Q: What is the target?

A: An RNA 2',3'-cyclic phosphodiesterase from Thermobacillus.

Q: Here is its sequence: MSEKQRLFIGLAVPDDVRRQLLMRLDGWRERFAFARWAHPDDWHITLHFIGETDADRIPAIVRALDESAAGARPFDVELRGLGTFGPPARPAVLHVLPAGRLEPLRALHAALGSALAQAIGFQPDARPYRPHLTLARKYAGAAPWNPASAAAETFGASWTARDACLFRSRLGHFPMYEILHRAPFGE

And the starting binder: QDLSKEELKQIFTALYYALFDFAERLENAGRNGDGPDRELAERIADQFFYLLDKFEYDFWYSDLFQ

Co-folded model of the target and the binder:
């Protein structure tokens, strides 16, 4: 039996956009009382959460990812403002949502889900795909969360996504994730 | 008897926070502890954080919470 690997596929954040987010991060950490903040090197937008998989399945996953990516064209990703998910008074997640035209991202998600189902028996989630970039988890402030806190934040960044990545979770590490493979989009 | 959508939200929220708190306690015990059980505590904590990551799509970004 090969070693189990914890895998997901997503869009990585380019270095220049990471630096723009980093310019805001310390201020956000001081103002927003969330218990656990994502490492900047771990920032991503998940396409599919694969989960625990035998390492010998990785070549088939990489082929499915390459095939799906080759059928996609580069597309713009826009990040706009902060928001939360979960109970309004105690949000579970502080995030940035992709904005603008999301059709290419949703098409890539659908194509990749089908390719993974074919290649490894992956069961794509039938529910609507809701892309996001998680900044922090578990609100822990003494006072109820005020939604205006995040809504008042202005932040914008954009880039052209040109690849999708296979990520592996590293047990006991922070940052937690490493890129095993980058699959470039087509022309 | 079926649970209402609001009851399900309350249950999943309580479970998420309890599991998160437990995972943090185990992680801190592993990082700050000494002796042979350190690695076990860290591994258990990582399993719980993995489950919490998996549930992000099953709870917070699902139609249940829309």
């Amino acid at each position: 039996m090969s070693e189990k690997q914890r895998l997901f596929i997503g869009l990585a954040v380019p270095d220049d956009v990471r630096r723009q987010l980093l310019m805001r991060l310390d201020g956000w950490r001081e103002r927003f009382a969330f218990a656990r903040w994502a490492h900047p090197d771990d920032w991503h937008i998940t396409l599919h959460f694969i989960g625990e998989t035998d390492a010998d399945r990785i070549p088939a996953i990489v082929r499915a990812l390459d095939e799906s990516a080759a059928g996609a064209r580069p597309f713009d990703v826009e990040l706009r403002g902060l928001g939360t998910f979960g109970p309004p008074a105690r949000p579970a997640v502080l995030h940035v949502l992709p904005a603008g035209r999301l059709e290419p991202l949703r098409a890539l998600h659908a194509a990749l889900g089908s390719a993974l189902a074919q290649a490894i028996g992956f069961q794509p989630d039938a529910r609507p795909y809701r892309p996001h970039l998680t900044l922090a988890r578990k609100y822990a402030g003494a006072a109820p969360w005020n939604p205006a806190s995040a809504a008042a934040e202005t932040f914008g960044a954009s880039w052209t996504a040109r690849d999708a990545c296979l990520f592996r979770s590293r047990l006991g590490h922070f940052p937690m994730y490493e890129i095993l493979h980058r699959a470039p989009f087509g022309e | 008897q079926d649970l209402s959508k609001e009851e399900l939200k309350q249950i999943f929220t309580a479970l998420y926070y309890a599991l998160f708190d437990f995972a943090e306690r185990l992680e801190n015990a592993g990082r700050n502890g000494d002796g042979p059980d350190r690695e076990l505590a860290e591994r258990i904590a990582d399993q719980f954080f993995y489950l919490l990551d998996k549930f992000e799509y099953d709870f917070w970004y699902s139609d249940l919470f829309q």

What is the site like?

A: The binder's two helices lie against target strands and loops bearing positive side chains (Arg6, Arg36, Arg137, Lys138) and nonpolar ones (Phe49, Phe85, Ala92, Val93). All structures and outcomes here are computed, not measured. Each variant is compared with the reference, the best design so far.

Q: Binder Tyr17 touches target Arg90 and Lys138 and hydrogen-bonds to the loop backbone; Asp46 meets target Leu171 and Gly172. Do Y17L and D46W improve binding?

A: No, predicted binding is worse, and the reference stays. No reliable complex emerges, so the structure cannot say which change is responsible.

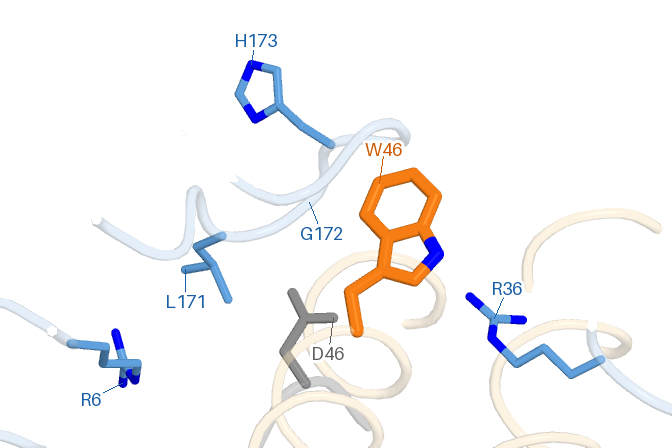
D46W near target Arg6, Leu171 and Gly172, with the old side chain gray, the new one orange and target residues blue. Only one of the repeated predictions is pictured each time, with dashes for its possible hydrogen bonds; the text counts only contacts that most of the models share.

Q: Binder Gln47 hydrogen-bonds to target Arg6, and Trp60 lies on target Gly86, Pro87 and Ala92. What do Q47E and W60V do to affinity?

A: They raise predicted affinity, and both are kept. Glu47 forms a salt bridge with Arg6, despite nearing target Glu52, while Val60 rests on target Phe85 and Ala92. Charge pairing or the smaller side chain's fit could explain the gain.

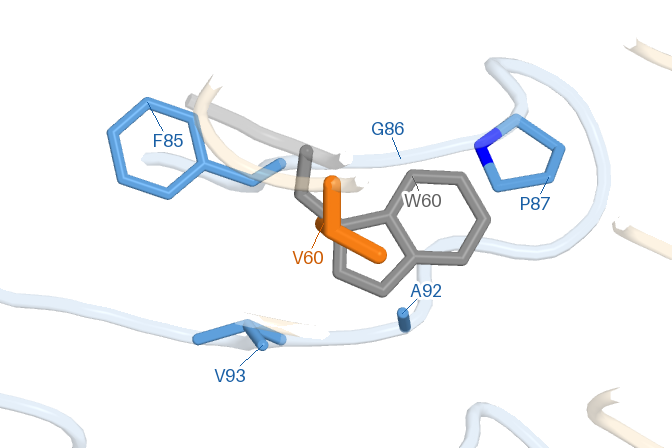
W60V beside target Phe85, Pro87 and Ala92.

Q: Binder Tyr16 rests on target Ala92, and Glu27 pairs with target Arg36. Does binding drop with Y16R and E27Q?

A: Yes, it is predicted to drop, so neither is kept. Arg16 still reaches Ala92, but Gln27 only grazes Arg36. The lost salt bridge may matter, as may adding positive charge at a positive site.

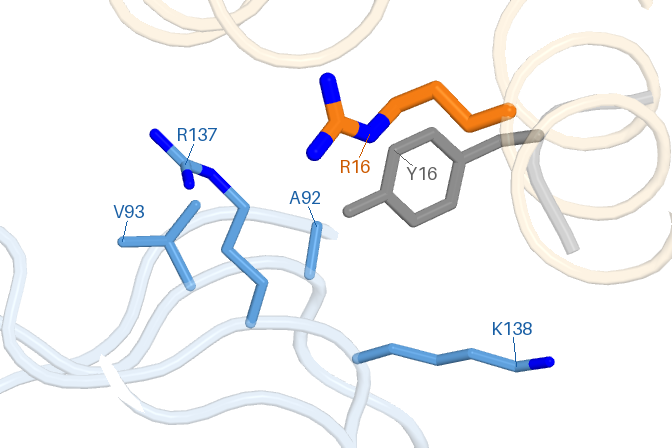
Y16R near target Ala92, Arg137 and Lys138.

Q: Binder Tyr17 hydrogen-bonds to target Arg90's backbone, Phe55 has no lasting contact, and Phe59 brushes target Arg127. Would Y17F, F55M and F59Y tighten or loosen the grip?

A: Tighten it, by prediction, and all three join the reference. Phe17 still lies against target Arg90 and Lys138, suggesting the hydroxyl is dispensable. Met55 stays off the interface. Tyr59 covers target Gly86, Pro87 and Ala92, where Trp60 once sat, and refilling that patch may help.

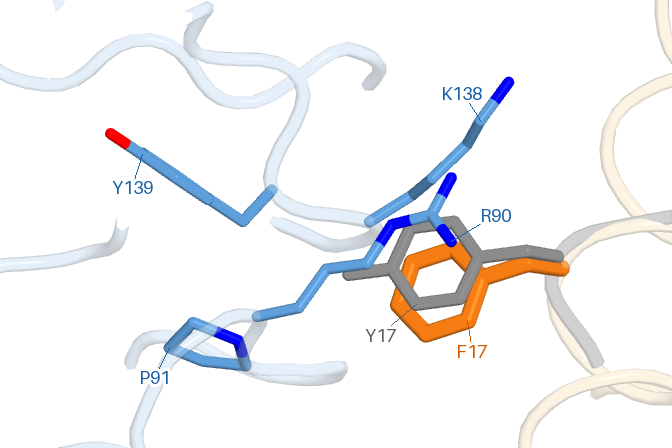
Y17F beside target Arg90, Pro91 and Lys138.

Q: Binder Asp53 pairs with target Arg137, and Val60 now nestles against target Phe85, Arg130 and His132. Do D53M and V60I make it bind better?

A: Yes, predicted binding goes up, and both carry forward. Met53 trades the salt bridge for contact with target Phe49, while Ile60 keeps valine's partners. Binder Phe49 gains a backbone hydrogen bond to Arg137. Extra nonpolar packing plausibly outweighs the lost charge pair.

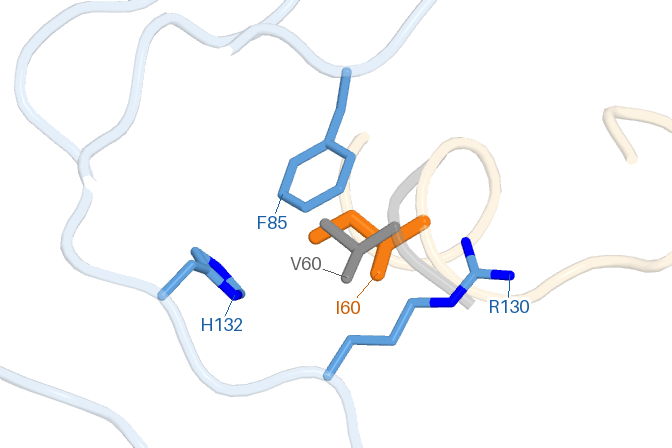
V60I against target Phe85, Arg130 and His132.

Q: Binder Lys9 is off the interface, Leu52 grazes target Arg137, and Ile60 sits against target Phe85. How do K9R, L52I and I60V affect affinity?

A: They leave predicted affinity about the same, and the reference stands. All three positions keep much the same contacts. Valine seems to serve about as well as isoleucine at 60, hinting that Met53 drove the previous gain.

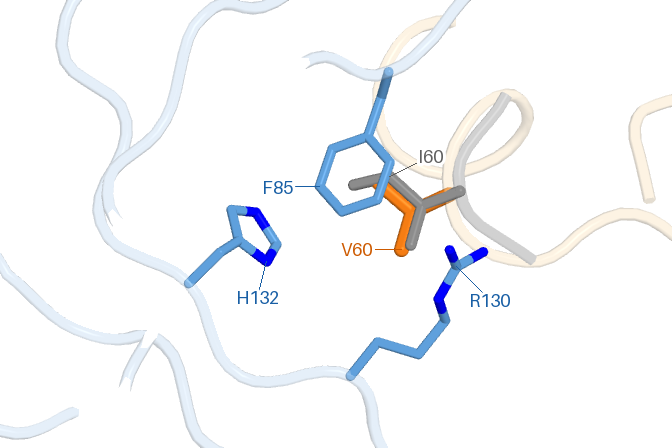
I60V against target Phe85, Arg130 and His132.

Q: Binder Leu52 skims target Arg137, while Glu56 forms a salt bridge with it and touches target Val93. Does binding fall with L52A and E56L?

A: Yes, it falls steeply in the prediction, and both are discarded. Ala52 has no lasting contact, and Leu56 lies on target Ala92 and Val93. Nonpolar contact probably cannot replace the charge pair here, though shrinking residue 52 may also hurt.

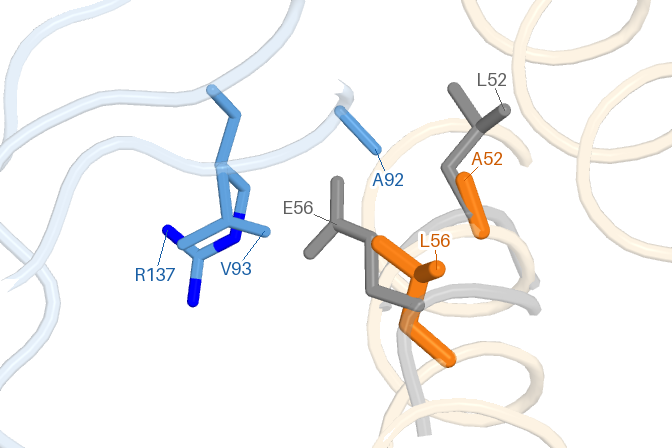
E56L and L52A near target Ala92, Val93 and Arg137.

Q: Binder Glu24 pairs with target Lys138, and Tyr57 leans on target Phe49. Would E24I and Y57Q strengthen or weaken the hold?

A: Neither, the prediction suggests, so the reference is unchanged. Ile24 just reaches target Ala35, and Gln57 loses steady contact. Binder Asp21 picks up a salt bridge with Lys138, perhaps compensating.

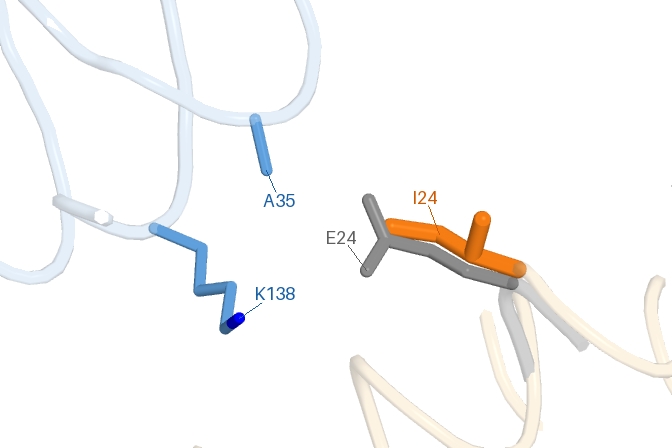
E24I near target Ala35 and Lys138.

Q: Binder Tyr16 now hydrogen-bonds to target Ala92's backbone. Binder Phe49 lies on target Arg36, its backbone bonding to target Arg137. Do Y16F and F49M help binding?

A: No, predicted binding is far worse, and neither is retained. Phe16 and Met49 still touch Ala92 and Arg36, but both hydrogen bonds vanish. Phenylalanine lacks the hydroxyl, and methionine offers arginine no flat ring, so either could be costly.

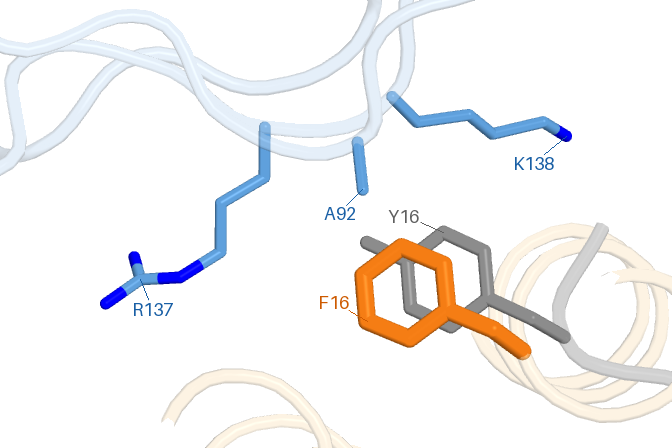
Y16F near target Ala92, Arg137 and Lys138.

Q: Binder Glu24 pairs with target Lys138, and Tyr50 sits against target Arg6, Phe49 and Glu52. What happens to affinity with E24R and Y50P?

A: Predicted affinity is greatly reduced, and the reference remains. With no dependable pose, the reasons are guesses: proline removes a well-packed ring and can disrupt the second helix, while Arg24 could repel Lys138.

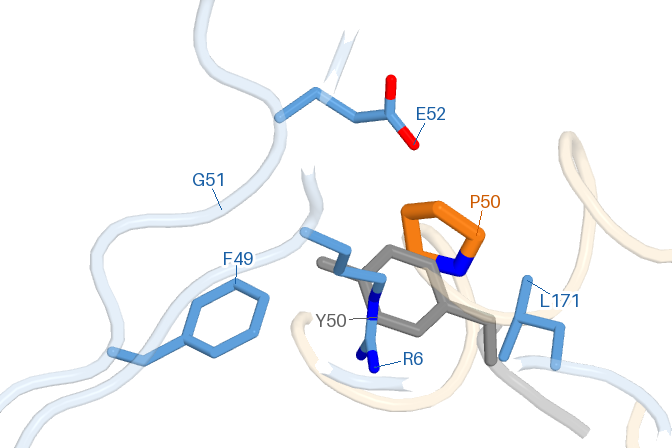
Y50P near target Arg6, Phe49 and Glu52.

Q: Binder Ile60 contacts target Phe85, Arg130 and His132, and Ser62, just past the second helix, brushes target Arg127. Does binding drop with I60Q and S62R?

A: Yes, the modelled drop is large, so both are set aside. The binder shifts: Gln60 hydrogen-bonds to Arg127, while Arg62 takes over isoleucine's partners. That patch probably prefers a nonpolar occupant.

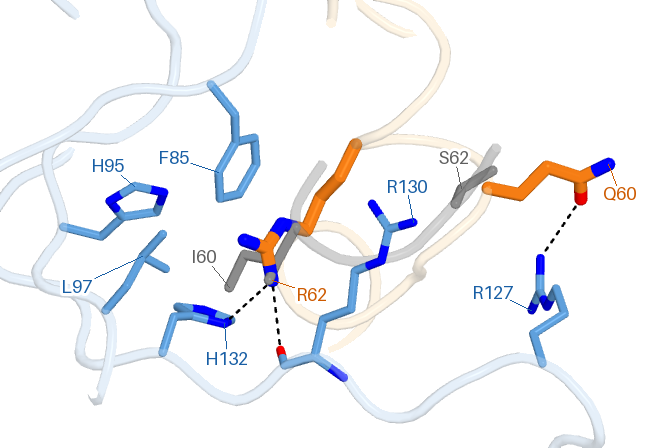
I60Q and S62R near target Phe85, Arg127, Arg130 and His132, with the old binder laid onto the new pose.

Q: Binder Tyr16 rests on and hydrogen-bonds to target Ala92, and Glu27 pairs with target Arg36. Would Y16A and E27S tighten or loosen the grip?

A: Loosen it greatly, as predicted, and neither carries forward. No trustworthy complex forms. Both side chains are probably too short to reach the old partners, but their effects cannot be separated.

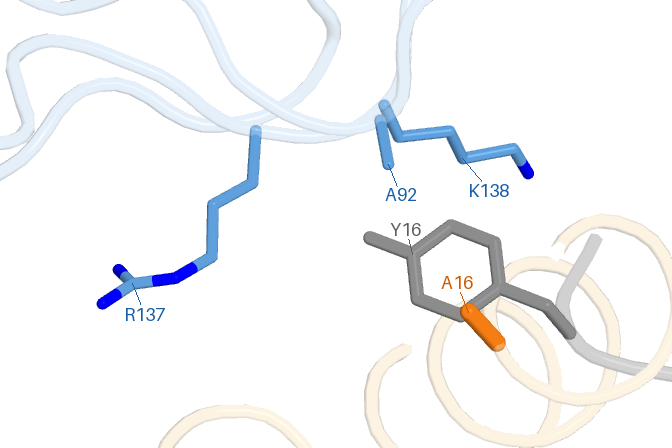
Y16A near target Ala92, Arg137 and Lys138.

Q: Binder Leu8 and Phe12 have no steady target contact, while Asp46 now pairs with target Arg6 and touches Leu171. Do L8Q, F12T and D46N improve binding?

A: No, computed binding is much worse, and the reference holds. The pose moves, and Asn46 hydrogen-bonds instead to the backbone of target Arg170 and His173. Losing the charge may be responsible. Gln8 and Thr12 remain off the interface but could weaken the binder's own packing.

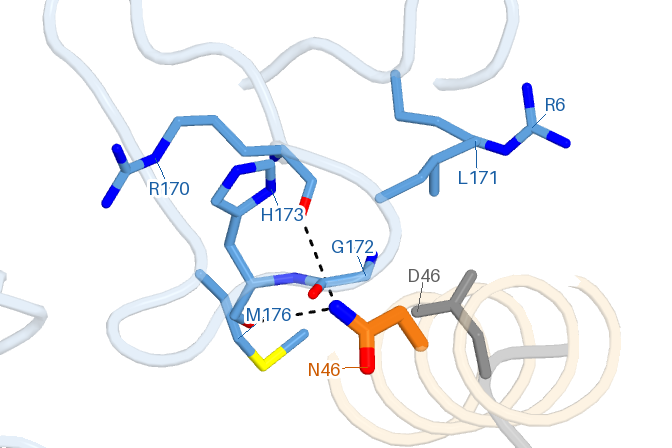
D46N near target Arg6, Arg170, His173 and Met176.

Q: Binder Phe17 lies against target Arg90 and Lys138, and Leu52 skims target Arg137. What do F17L and L52H do to affinity?

A: They sharply reduce predicted affinity and are not adopted. As with the earlier Leu17 variant, no reliable pose appears. This suggests a ring suits those long target side chains, although leucine never comes alone and His52 may contribute.

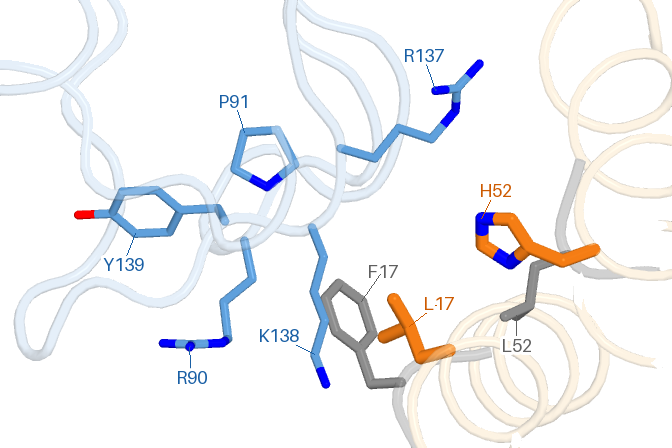
F17L and L52H near target Arg90, Arg137 and Lys138.

Q: Binder Glu24 pairs with target Lys138, and Glu56 with target Arg137. Does binding fall with E24Q and E56N?

A: Yes, it is expected to fall, so the reference stays. Gln24 only brushes Lys138, and Asn56 touches target Val93 without the salt bridge. Since the Ile24 variant loses its charge at little apparent cost, position 56 is the likelier cause.

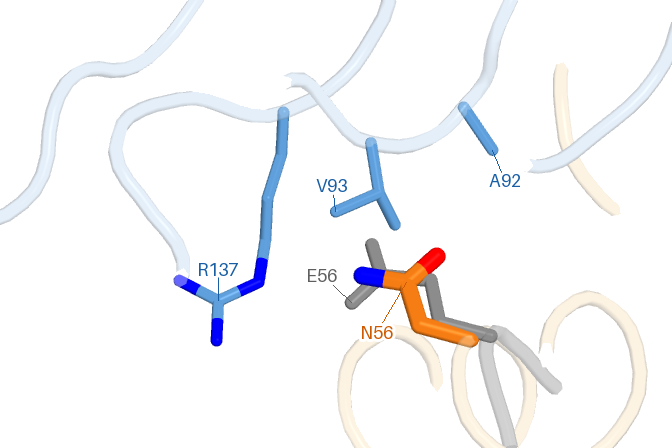
E56N near target Ala92, Val93 and Arg137.

Q: Which design is best overall?

A: The one carrying Y17F, Q47E, D53M, F55M, F59Y and W60I relative to the start. It is predicted to bind far better, with a confidently modelled interface.

Its sequence: QDLSKEELKQIFTALYFALFDFAERLENAGRNGDGPDRELAERIADEFFYLLMKMEYDYIYSDLFQ

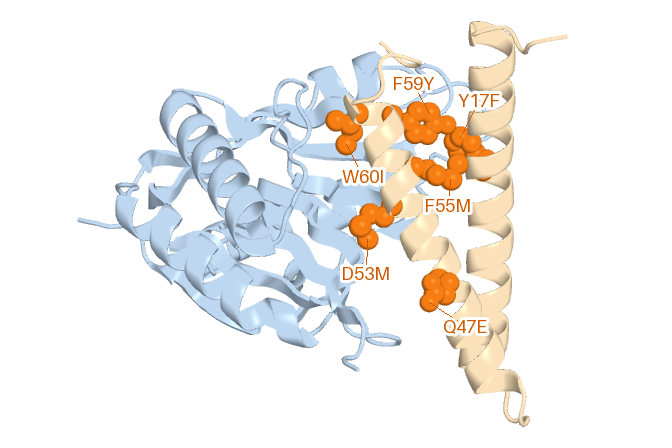
The final complex, with the target pale blue, the binder pale orange and side chains that differ from the start as orange spheres.

Q: What does this target want from a binder?

A: Changes come in groups, so individual roles are inferred. The predictions favor acidic binder residues facing target arginines: Glu56 at Arg137, Asp46 and Glu47 at Arg6, and possibly Glu27 at Arg36. They favor binder rings too: Tyr16 at target Ala92, Phe17 at target Arg90 and Lys138, Phe49 at target Arg36, Tyr50 at target Arg6 and Phe49, and Tyr59 over target Pro87. Binder position 53 suits methionine against target Phe49, and 60 suits valine or isoleucine against target Phe85. Binder Glu24 and Tyr57 appear more dispensable.

The predictions argue against neutralizing binder position 46 or 56, replacing Tyr16, removing the ring at 17 or 49, making 60 polar, or putting proline in the second helix.